Designing a minibinder against a FAS1 domain

The target was the FAS1 domain of fasciclin-like arabinogalactan protein 16 from Arabidopsis thaliana.

Target sequence: VKDFIHTLLHYGGYNEMADILVNLTSLATEMGRLVSEGYVLTVLAPNDEAMAKLTTDQLSEPGAPEQIMYYHIIPEYQTEESMYNAVRRFGKVKYDSLRFPHKVLAQEADGSVKFGHGDGSAYLFDPDIYTDGRISVQGIDGVL

Starting minibinder sequence: SMSKKEFYEAVIRNANKILRVIRRNEDNEKTRRKVKFLLKRLFDFIFDVSDDFPYLKEKEKELLEKLDLKEIEKFLIELVEEFERLRDA

Predicted structure:
Amino acid sequence: VKDFIHTLLHYGGYNEMADILVNLTSLATEMGRLVSEGYVLTVLAPNDEAMAKLTTDQLSEPGAPEQIMYYHIIPEYQTEESMYNAVRRFGKVKYDSLRFPHKVLAQEADGSVKFGHGDGSAYLFDPDIYTDGRISVQGIDGVL
Amino acid sequence: SMSKKEFYEAVIRNANKILRVIRRNEDNEKTRRKVKFLLKRLFDFIFDVSDDFPYLKEKEKELLEKLDLKEIEKFLIELVEEFERLRDA
């Protein structure tokens, strides 16, 4: 768990997400527990430009950073390639998130993977920031 | 159907995505395989949408066979510049 957070910190452009992960120790503990129990995870990390569009009030609401993170964590191991292949084969894919019953819609758009609909949609922006077979981190250019 | 401006912007976006992969990762076999996959996909997109770029077919063959990340980076920088000119024309 700390390995992907350190990678995200050094990657560049994901400082807001990295700060949330560092400061939300309950989330980091929960992710570590899930992985130790054999679960796999994919984190869709919004880049700093995407995070800047959220208001300070939205981020300061009690529980808001946790809620944002749970929408962006898929309890499956997916790489950029595996997600692209799935959306090409099936058209649209709905992945579960850690915020039950919320799902993340994925589809092919313009040669890329796109998540969500409308104003809340995001392209897969930085593929495979971190992949270790248990946790995958994919950078996205919007907040879901 | 996709407009020409939308097409040019999509090529720029996808090329820049590959450039970020090249610049932010070590030049090793894992990175070269990832770039190969993304680069092949970019060329497929261009040829699926437009007939105006047939000269890129030989370039695709050369780049995918050699997989030299420095040459691919140089190509993608030039491709982005060309498509920015097309978009802004």
């Amino acid at each position: 768990v700390k390995d992907f957070i350190h990678t995200l910190l050094h990657y560049g452009g994901y400082n807001e997400m990295a700060d949330i992960l560092v400061n939300l120790t309950s989330l980091a503990t929960e992710m570590g527990r899930l992985v130790s129990e054999g679960y796999v995870l994919t984190v869709l990390a919004p880049n700093d430009e995407a995070m800047a569009k959220l208001t300070t009030d939205q981020l300061s609401e009690p529980g808001a950073p946790e809620q944002i993170m749970y929408y962006h964590i898929i309890p499956e191991y997916q790489t950029e390639e595996s997600m692209y292949n799935a959306v090409r084969r099936f058209g649209k894919v709905k992945y579960d998130s850690l915020r039950f019953p919320h799902k993340v819609l994925a589809q092919e758009a313009d040669g890329s993977v796109k998540f969500g609909h409308g104003d809340g949609s995001a392209y897969l922006f930085d593929p495979d920031i971190y992949t270790d077979g248990r946790i995958s981190v994919q950078g996205i250019d919007g907040v879901l | 159907s996709m407009s020409k401006k939308e097409f040019y912007e999509a090529v720029i976006r996808n090329a820049n995505k590959i450039l970020r992969v090249i610049r932010r990762n070590e030049d090793n076999e894992k990175t070269r395989r990832k770039v190969k996959f993304l680069l092949k996909r970019l060329f497929d997109f261009i040829f699926d949408v437009s007939d105006d770029f047939p000269y890129l077919k030989e370039k695709e063959k050369e780049l995918l066979e050699k997989l030299d990340l420095k040459e691919i980076e140089k190509f993608l920088i030039e491709l982005v510049e060309e498509f920015e000119r097309l978009r802004d024309a």

All structures and binding effects here were computed rather than measured, and would need confirming by experiment.

Round 1 combined K17R and R20K in binder helix 1 with F37R in helix 2. On the target, the lysine had touched Ser112, Phe125 and Pro127, the arginine Phe125 and Asp126, and the phenylalanine Glu81. The variant was predicted to bind far less tightly than the start, which was kept. Both new arginines formed salt bridges with target Glu80, but position 20 lost its hydrogen bond to the backbone of target Phe125, and binder Arg24 and Lys34 lost salt bridges. The new charge pairs may have come at the expense of better ones.

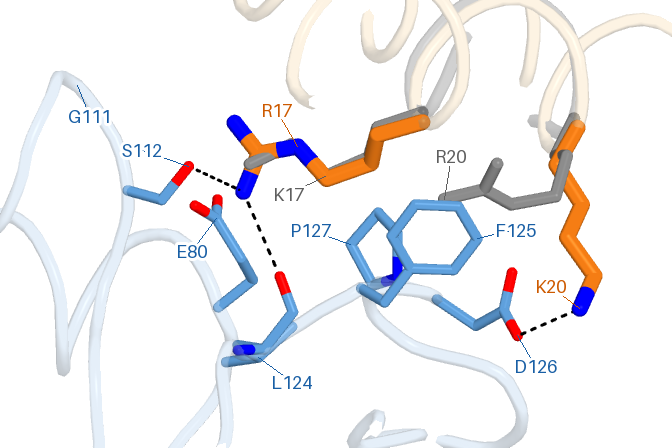
K17R and R20K near target Glu80, Phe125 and Asp126, with old side chains gray, new ones orange and target residues blue. Each close-up shows one of several predicted models, with close polar atoms joined by dashes; some don't hold up in repeat predictions, and the text doesn't count them.

Round 2 tried R20I, R24D and R41L. Binder Arg20 and Arg24, in helix 1, had both paired with target Asp126, while Arg41, in helix 2, had engaged target Glu80, Tyr84 and the Gly111 backbone. In the model, these edits seemed very unfavorable to binding. The binder changed position, with its Leu41 against target Phe4, Leu8 and Tyr130, and positions 20 and 24 disengaged. The arginines had probably helped anchor it on the acidic site.

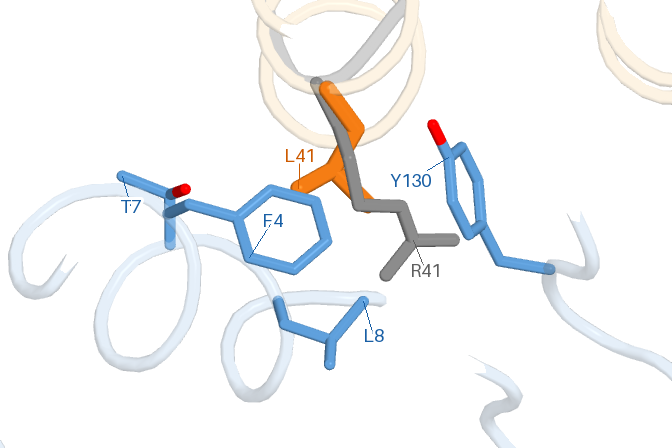
R41L with target Phe4, Leu8 and Tyr130.

Round 3 made R24Q, K30L and R41K, replacing two of those arginines and a helix 2 lysine that grazed target Thr131. Predicted binding strength shrank sharply, and no reliable arrangement emerged. Keeping a positive charge at position 41 was not enough in this combination.

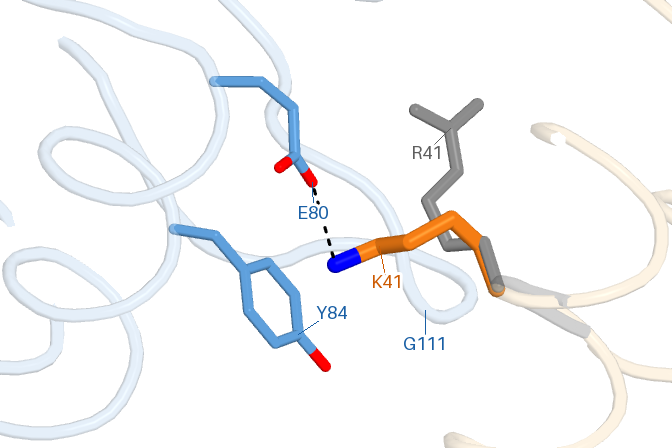
R41K with target Glu80, Tyr84 and Gly111.

Round 4 made N14E in helix 1, where the asparagine had hydrogen-bonded to the backbone of target Asp110. The variant was predicted to bind far less tightly than the best design so far. Its placement was uncertain, plausibly because the new carboxylate was repelled by that aspartate.

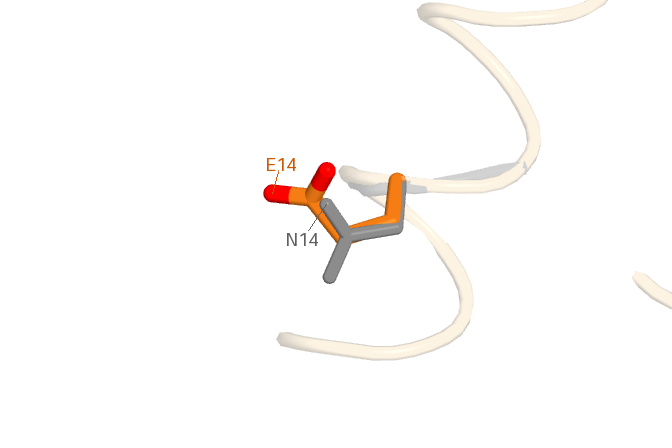
The binder's N14E edit.

Round 5 made A10T in helix 1, where the alanine had rested against target Asp110. The edit seemed strongly unfavorable to modelled binding. No convincing complex formed. Threonine's branched side chain may have crowded the site or suited the helix poorly.

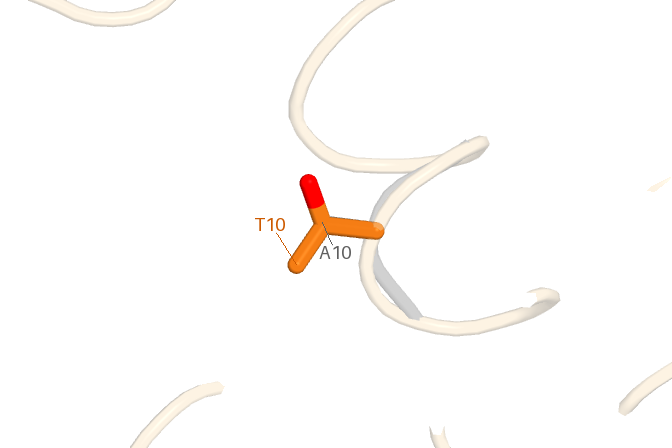
The binder's A10T edit.

Round 6 made M2K in the binder's opening loop, where the methionine had also leaned on target Asp110. Predicted binding strength persisted, and the edit was not kept. The lysine found no lasting partner, suggesting that the methionine's contact mattered little.

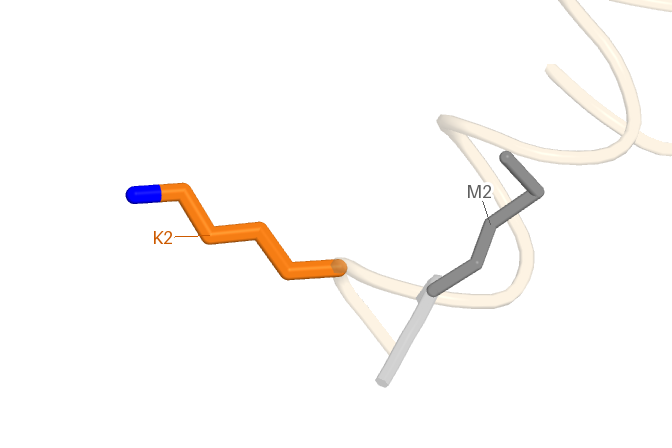
The binder's M2K edit.

Round 7 joined M2K to R24I and R41Y, replacing the arginines paired with target Asp126 and Glu80. The variant was expected to bind far less tightly, and could not be placed with confidence. Since M2K alone had been neutral, the arginine edits were the likelier cause.

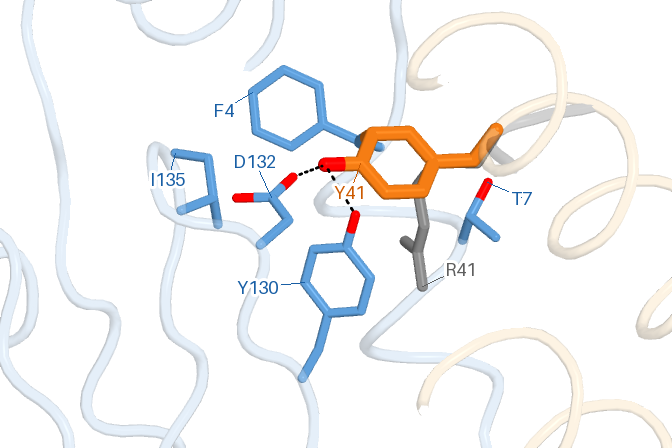
R41Y with target Phe4, Thr7 and Tyr130.

Round 8 made R13W in helix 1. The arginine had formed a salt bridge with target Asp110, and had both hydrogen-bonded to and lain against target Tyr123. The edit seemed highly unfavorable to predicted binding, leaving no dependable docking. Tryptophan's neutral, rigid ring probably could not replace the flexible cation.

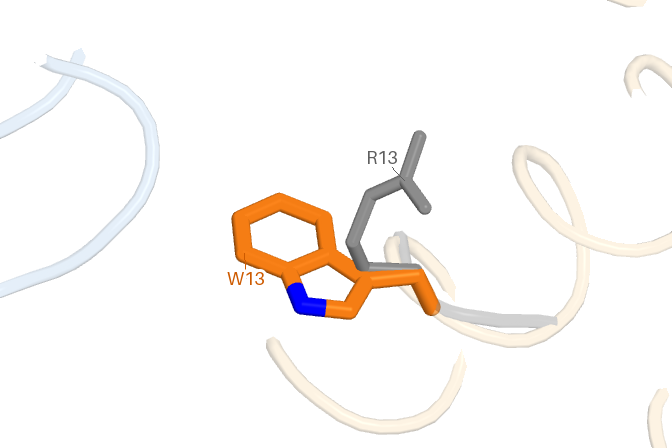
The binder's R13W edit.

Round 9 combined R13W, R24M and F37N, at positions that had touched target Asp110, Asp126 and Glu81, respectively. Computed binding strength shrank greatly, and the geometry was uncertain. R13W alone had done as much, so little could be learned about its companions.

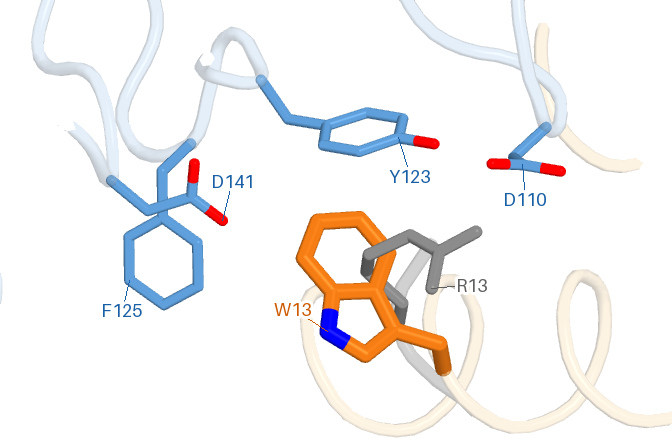
R13W with target Asp110, Tyr123 and Phe125.

Round 10 made R24Y, replacing the arginine that lay against target Tyr11 and paired with target Asp126. The variant was predicted to bind about as tightly as the best design so far and was set aside. The new tyrosine still met target Tyr11, and binder Phe37 gained contact with target Tyr84. This salt bridge appeared dispensable, at least when packing remained.

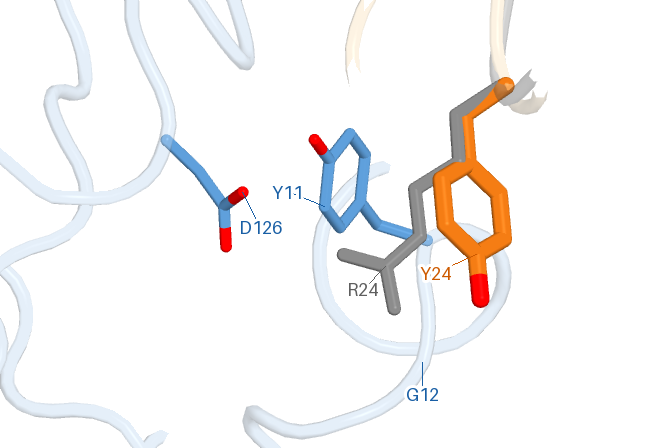
R24Y with target Tyr11, Gly12 and Asp126.

Round 11 tried N14M, L38Y and P54S. Binder Asn14 had bonded to the backbone of target Asp110, Leu38 in helix 2 had only brushed target Glu80 and Pro127, and Pro54 in helix 3 had no stable contact. The set seemed inconsequential for predicted binding and was not kept. The methionine settled against target Asp110 and the tyrosine against target Glu80 and Pro127, but binder Arg13 let go of target Tyr123. Gains and losses may have cancelled.

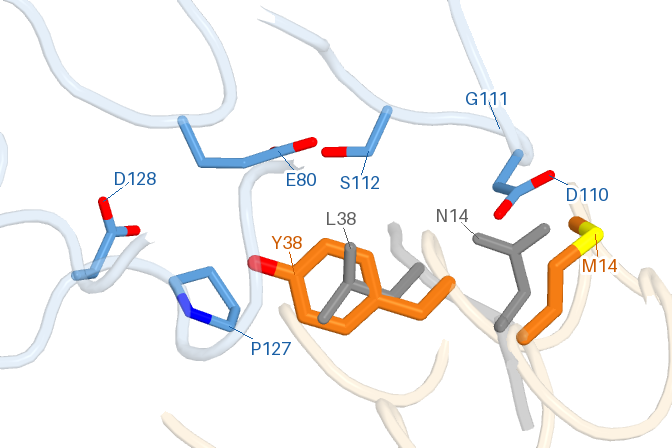
N14M and L38Y with target Glu80, Asp110 and Pro127.

Round 12 made A10Y, R24K and L38D, at positions beside target Asp110, Asp126 and Glu80, respectively. Predicted binding strength fell steeply, with no trustworthy placement. Bulk at position 10 and an acid facing target Glu80 were both plausible causes, but neither was isolated.

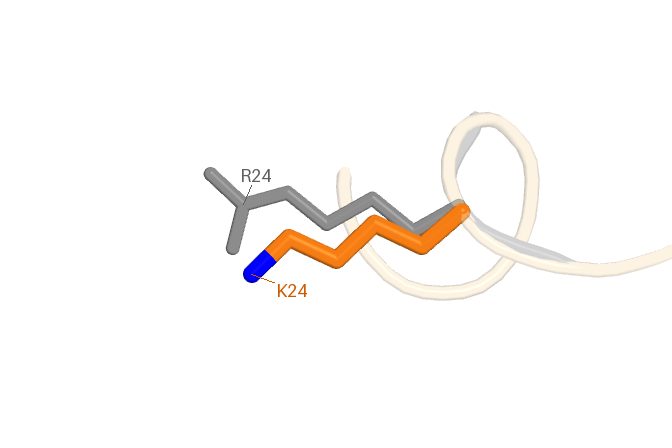
The binder's R24K edit.

Round 13 combined R20N, R41N and F45K. The arginines had bonded to both acids and backbone on the target, and the helix 2 phenylalanine had rested on target Asp110. The variant was predicted to bind far less tightly and lacked a well-defined position. Short, neutral asparagines probably could not reproduce the arginines' interactions.

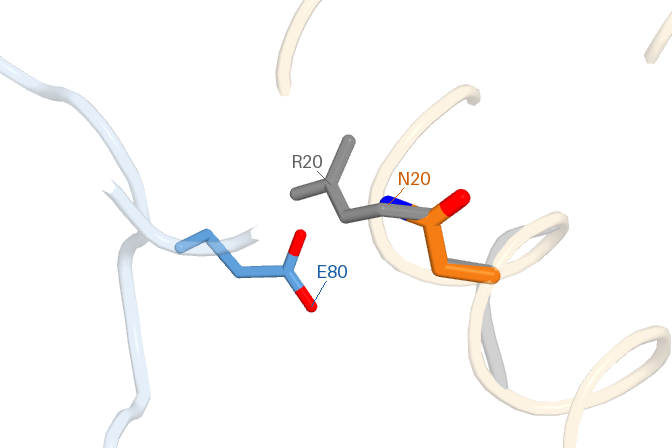
R20N with target Glu80.

Round 14 made K17M, still on the starting design. The lysine had hydrogen-bonded to target Ser112 and lain across target Phe125 and Pro127. The edit seemed favorable to predicted binding and gave the new best design so far. The methionine packed against target Pro127, while binder Phe45 gained contact with target Gly111. An uncharged side chain likely suited this nonpolar patch, since partly burying a charge means stripping away water.

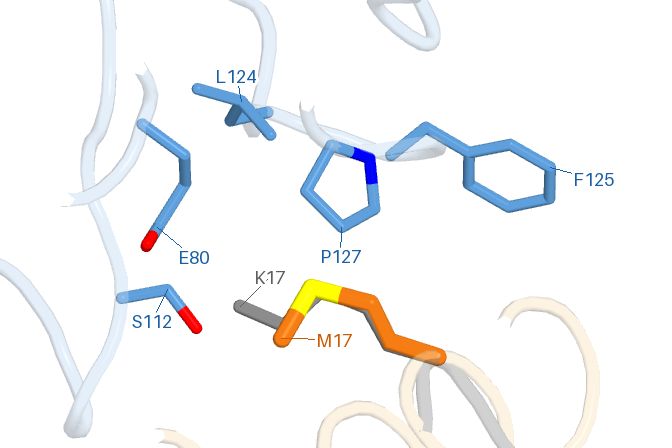
K17M with target Ser112, Phe125 and Pro127.

Round 15 applied N14H, M17Y and R41I to that design. On the target, the asparagine had bonded to Asp110 and Ser112, the methionine had touched Pro127, and the arginine had held Glu80, Tyr84 and Gly111. Modelled binding strength shrank drastically, and no credible arrangement appeared. Every set replacing binder Arg41 had fared badly, though the new rings might also have crowded the interface.

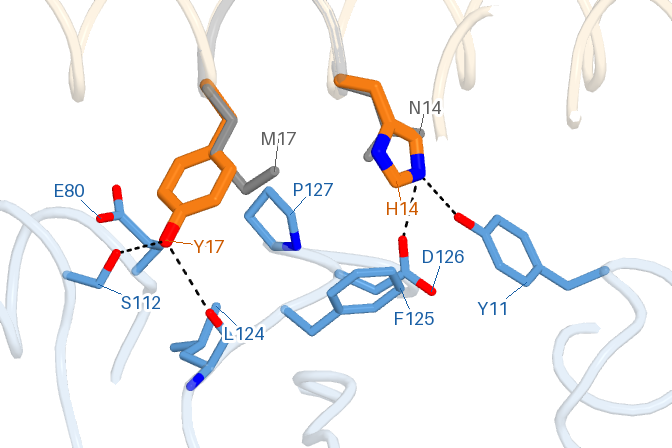
M17Y and N14H with target Ser112, Phe125 and Pro127.

Round 16 made K30N, F37K and F45K along helix 2. The lysine had skimmed target Thr131, and the phenylalanines had met target Glu81, Asp110 and Gly111. The variant was predicted to bind about as tightly as the best design so far and was not adopted. Binder Lys37 paired with target Glu81 and binder Lys45 with target Asp110, but binder Arg13 lost its own bridge to that aspartate. The result looked like an even trade.

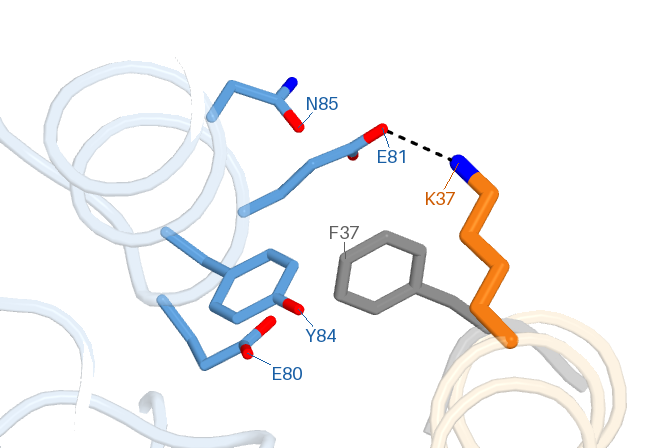
F37K with target Glu80, Glu81 and Tyr84.

Round 17 combined F37W with P54S and E60D. The phenylalanine had touched target Glu81, while the two helix 3 residues had no persistent target contact. The set seemed slightly favorable to predicted binding, and all three edits were carried forward. The tryptophan hydrogen-bonded to target Glu80 and spanned target Glu81 and Tyr84. Its larger ring and NH donor offered a likely explanation, although it was never tested alone.

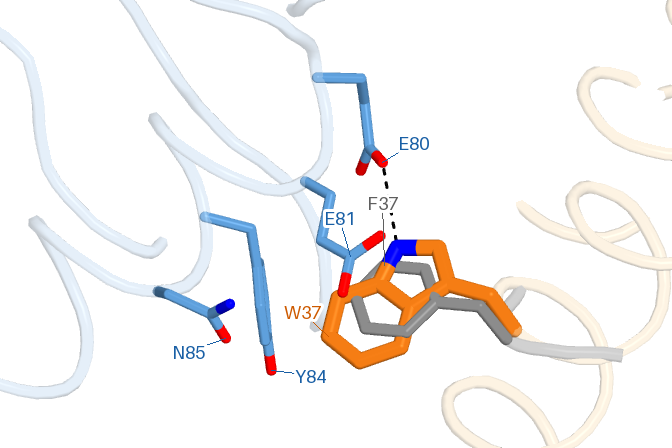
F37W with target Glu80, Glu81 and Tyr84.

Round 18 tried N14L, K30E and E82K. The asparagine had bonded to target Asp110 and Ser112, the lysine had grazed target Thr131, and the helix 4 glutamate had no regular target partner. Predicted binding strength held roughly level, and the edits were dropped. The leucine exchanged hydrogen bonds for packing against target Gly111, while binder Arg13 gained a bond to target Tyr123, perhaps compensating.

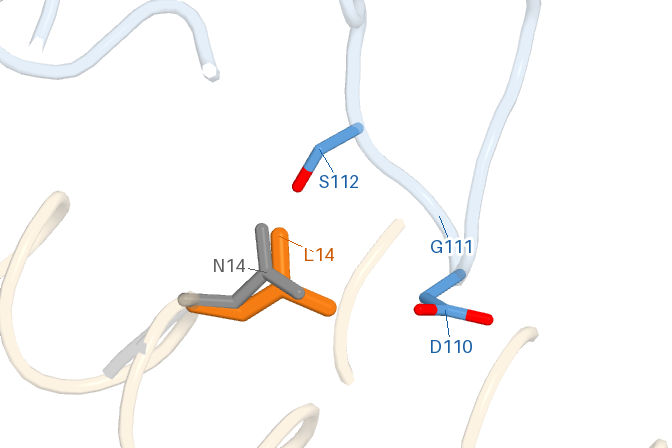
N14L with target Asp110, Gly111 and Ser112.

Round 19 combined N14Q, R33A and E82K. Of the old residues, only the asparagine had steadily touched the target, at Asp110 and Ser112; binder Arg33 sat unengaged in helix 2. The variant was predicted to bind more tightly than the best design so far and was kept. The glutamine retained the bond to the backbone of target Asp110 and also packed against target Gly111. Binder Arg13 gained hydrogen bonds to that backbone and target Ser112, and binder Met17 reached target Phe125. Glutamine may have united bonding with packing, but its share could not be separated from the other edits.

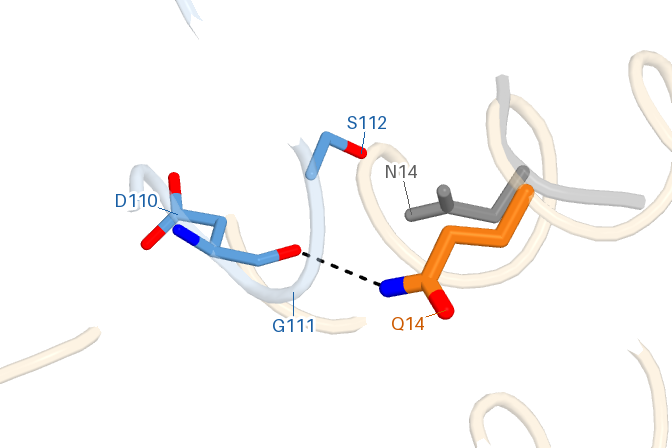
N14Q with target Asp110, Gly111 and Ser112.

This was the best design overall, carrying N14Q, K17M, R33A, F37W, P54S, E60D and E82K. It was predicted to bind far better than the start, with a confidently modelled interface.

Final sequence: SMSKKEFYEAVIRQANMILRVIRRNEDNEKTRAKVKWLLKRLFDFIFDVSDDFSYLKEKDKELLEKLDLKEIEKFLIELVEKFERLRDA

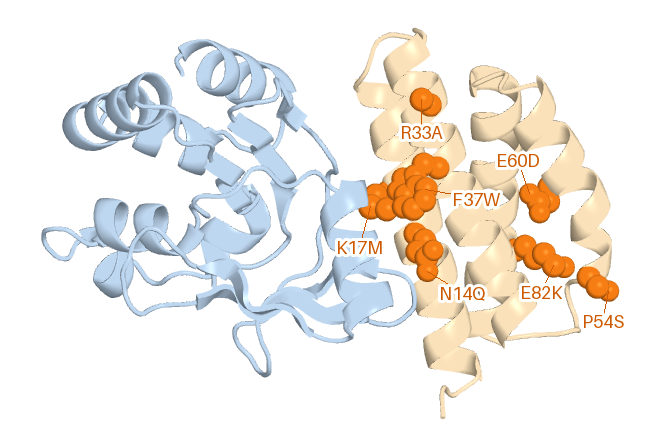
The final complex, with the target pale blue, the binder pale orange and side chains that differ from the start as orange spheres.

The predictions favored two binder helices that met the target's acids with long, positive side chains and covered its Phe125 and Pro127 with nonpolar ones, namely binder Met17 and Val21. They favored keeping binder Arg13 near target Asp110 and Tyr123, binder Arg20 at target Asp126, and binder Arg41 at target Glu80, although the last two were only changed in combinations. Glutamine at binder position 14 and tryptophan at 37, each able to pack and hydrogen-bond, belonged to favored sets, while positions 2, 24 and 45 tolerated some change. The predictions argued against an acid at 14, enlarging binder Ala10, tryptophan at 13, and removing several interface arginines together. Extra salt bridges brought no predicted gain where existing ones were lost.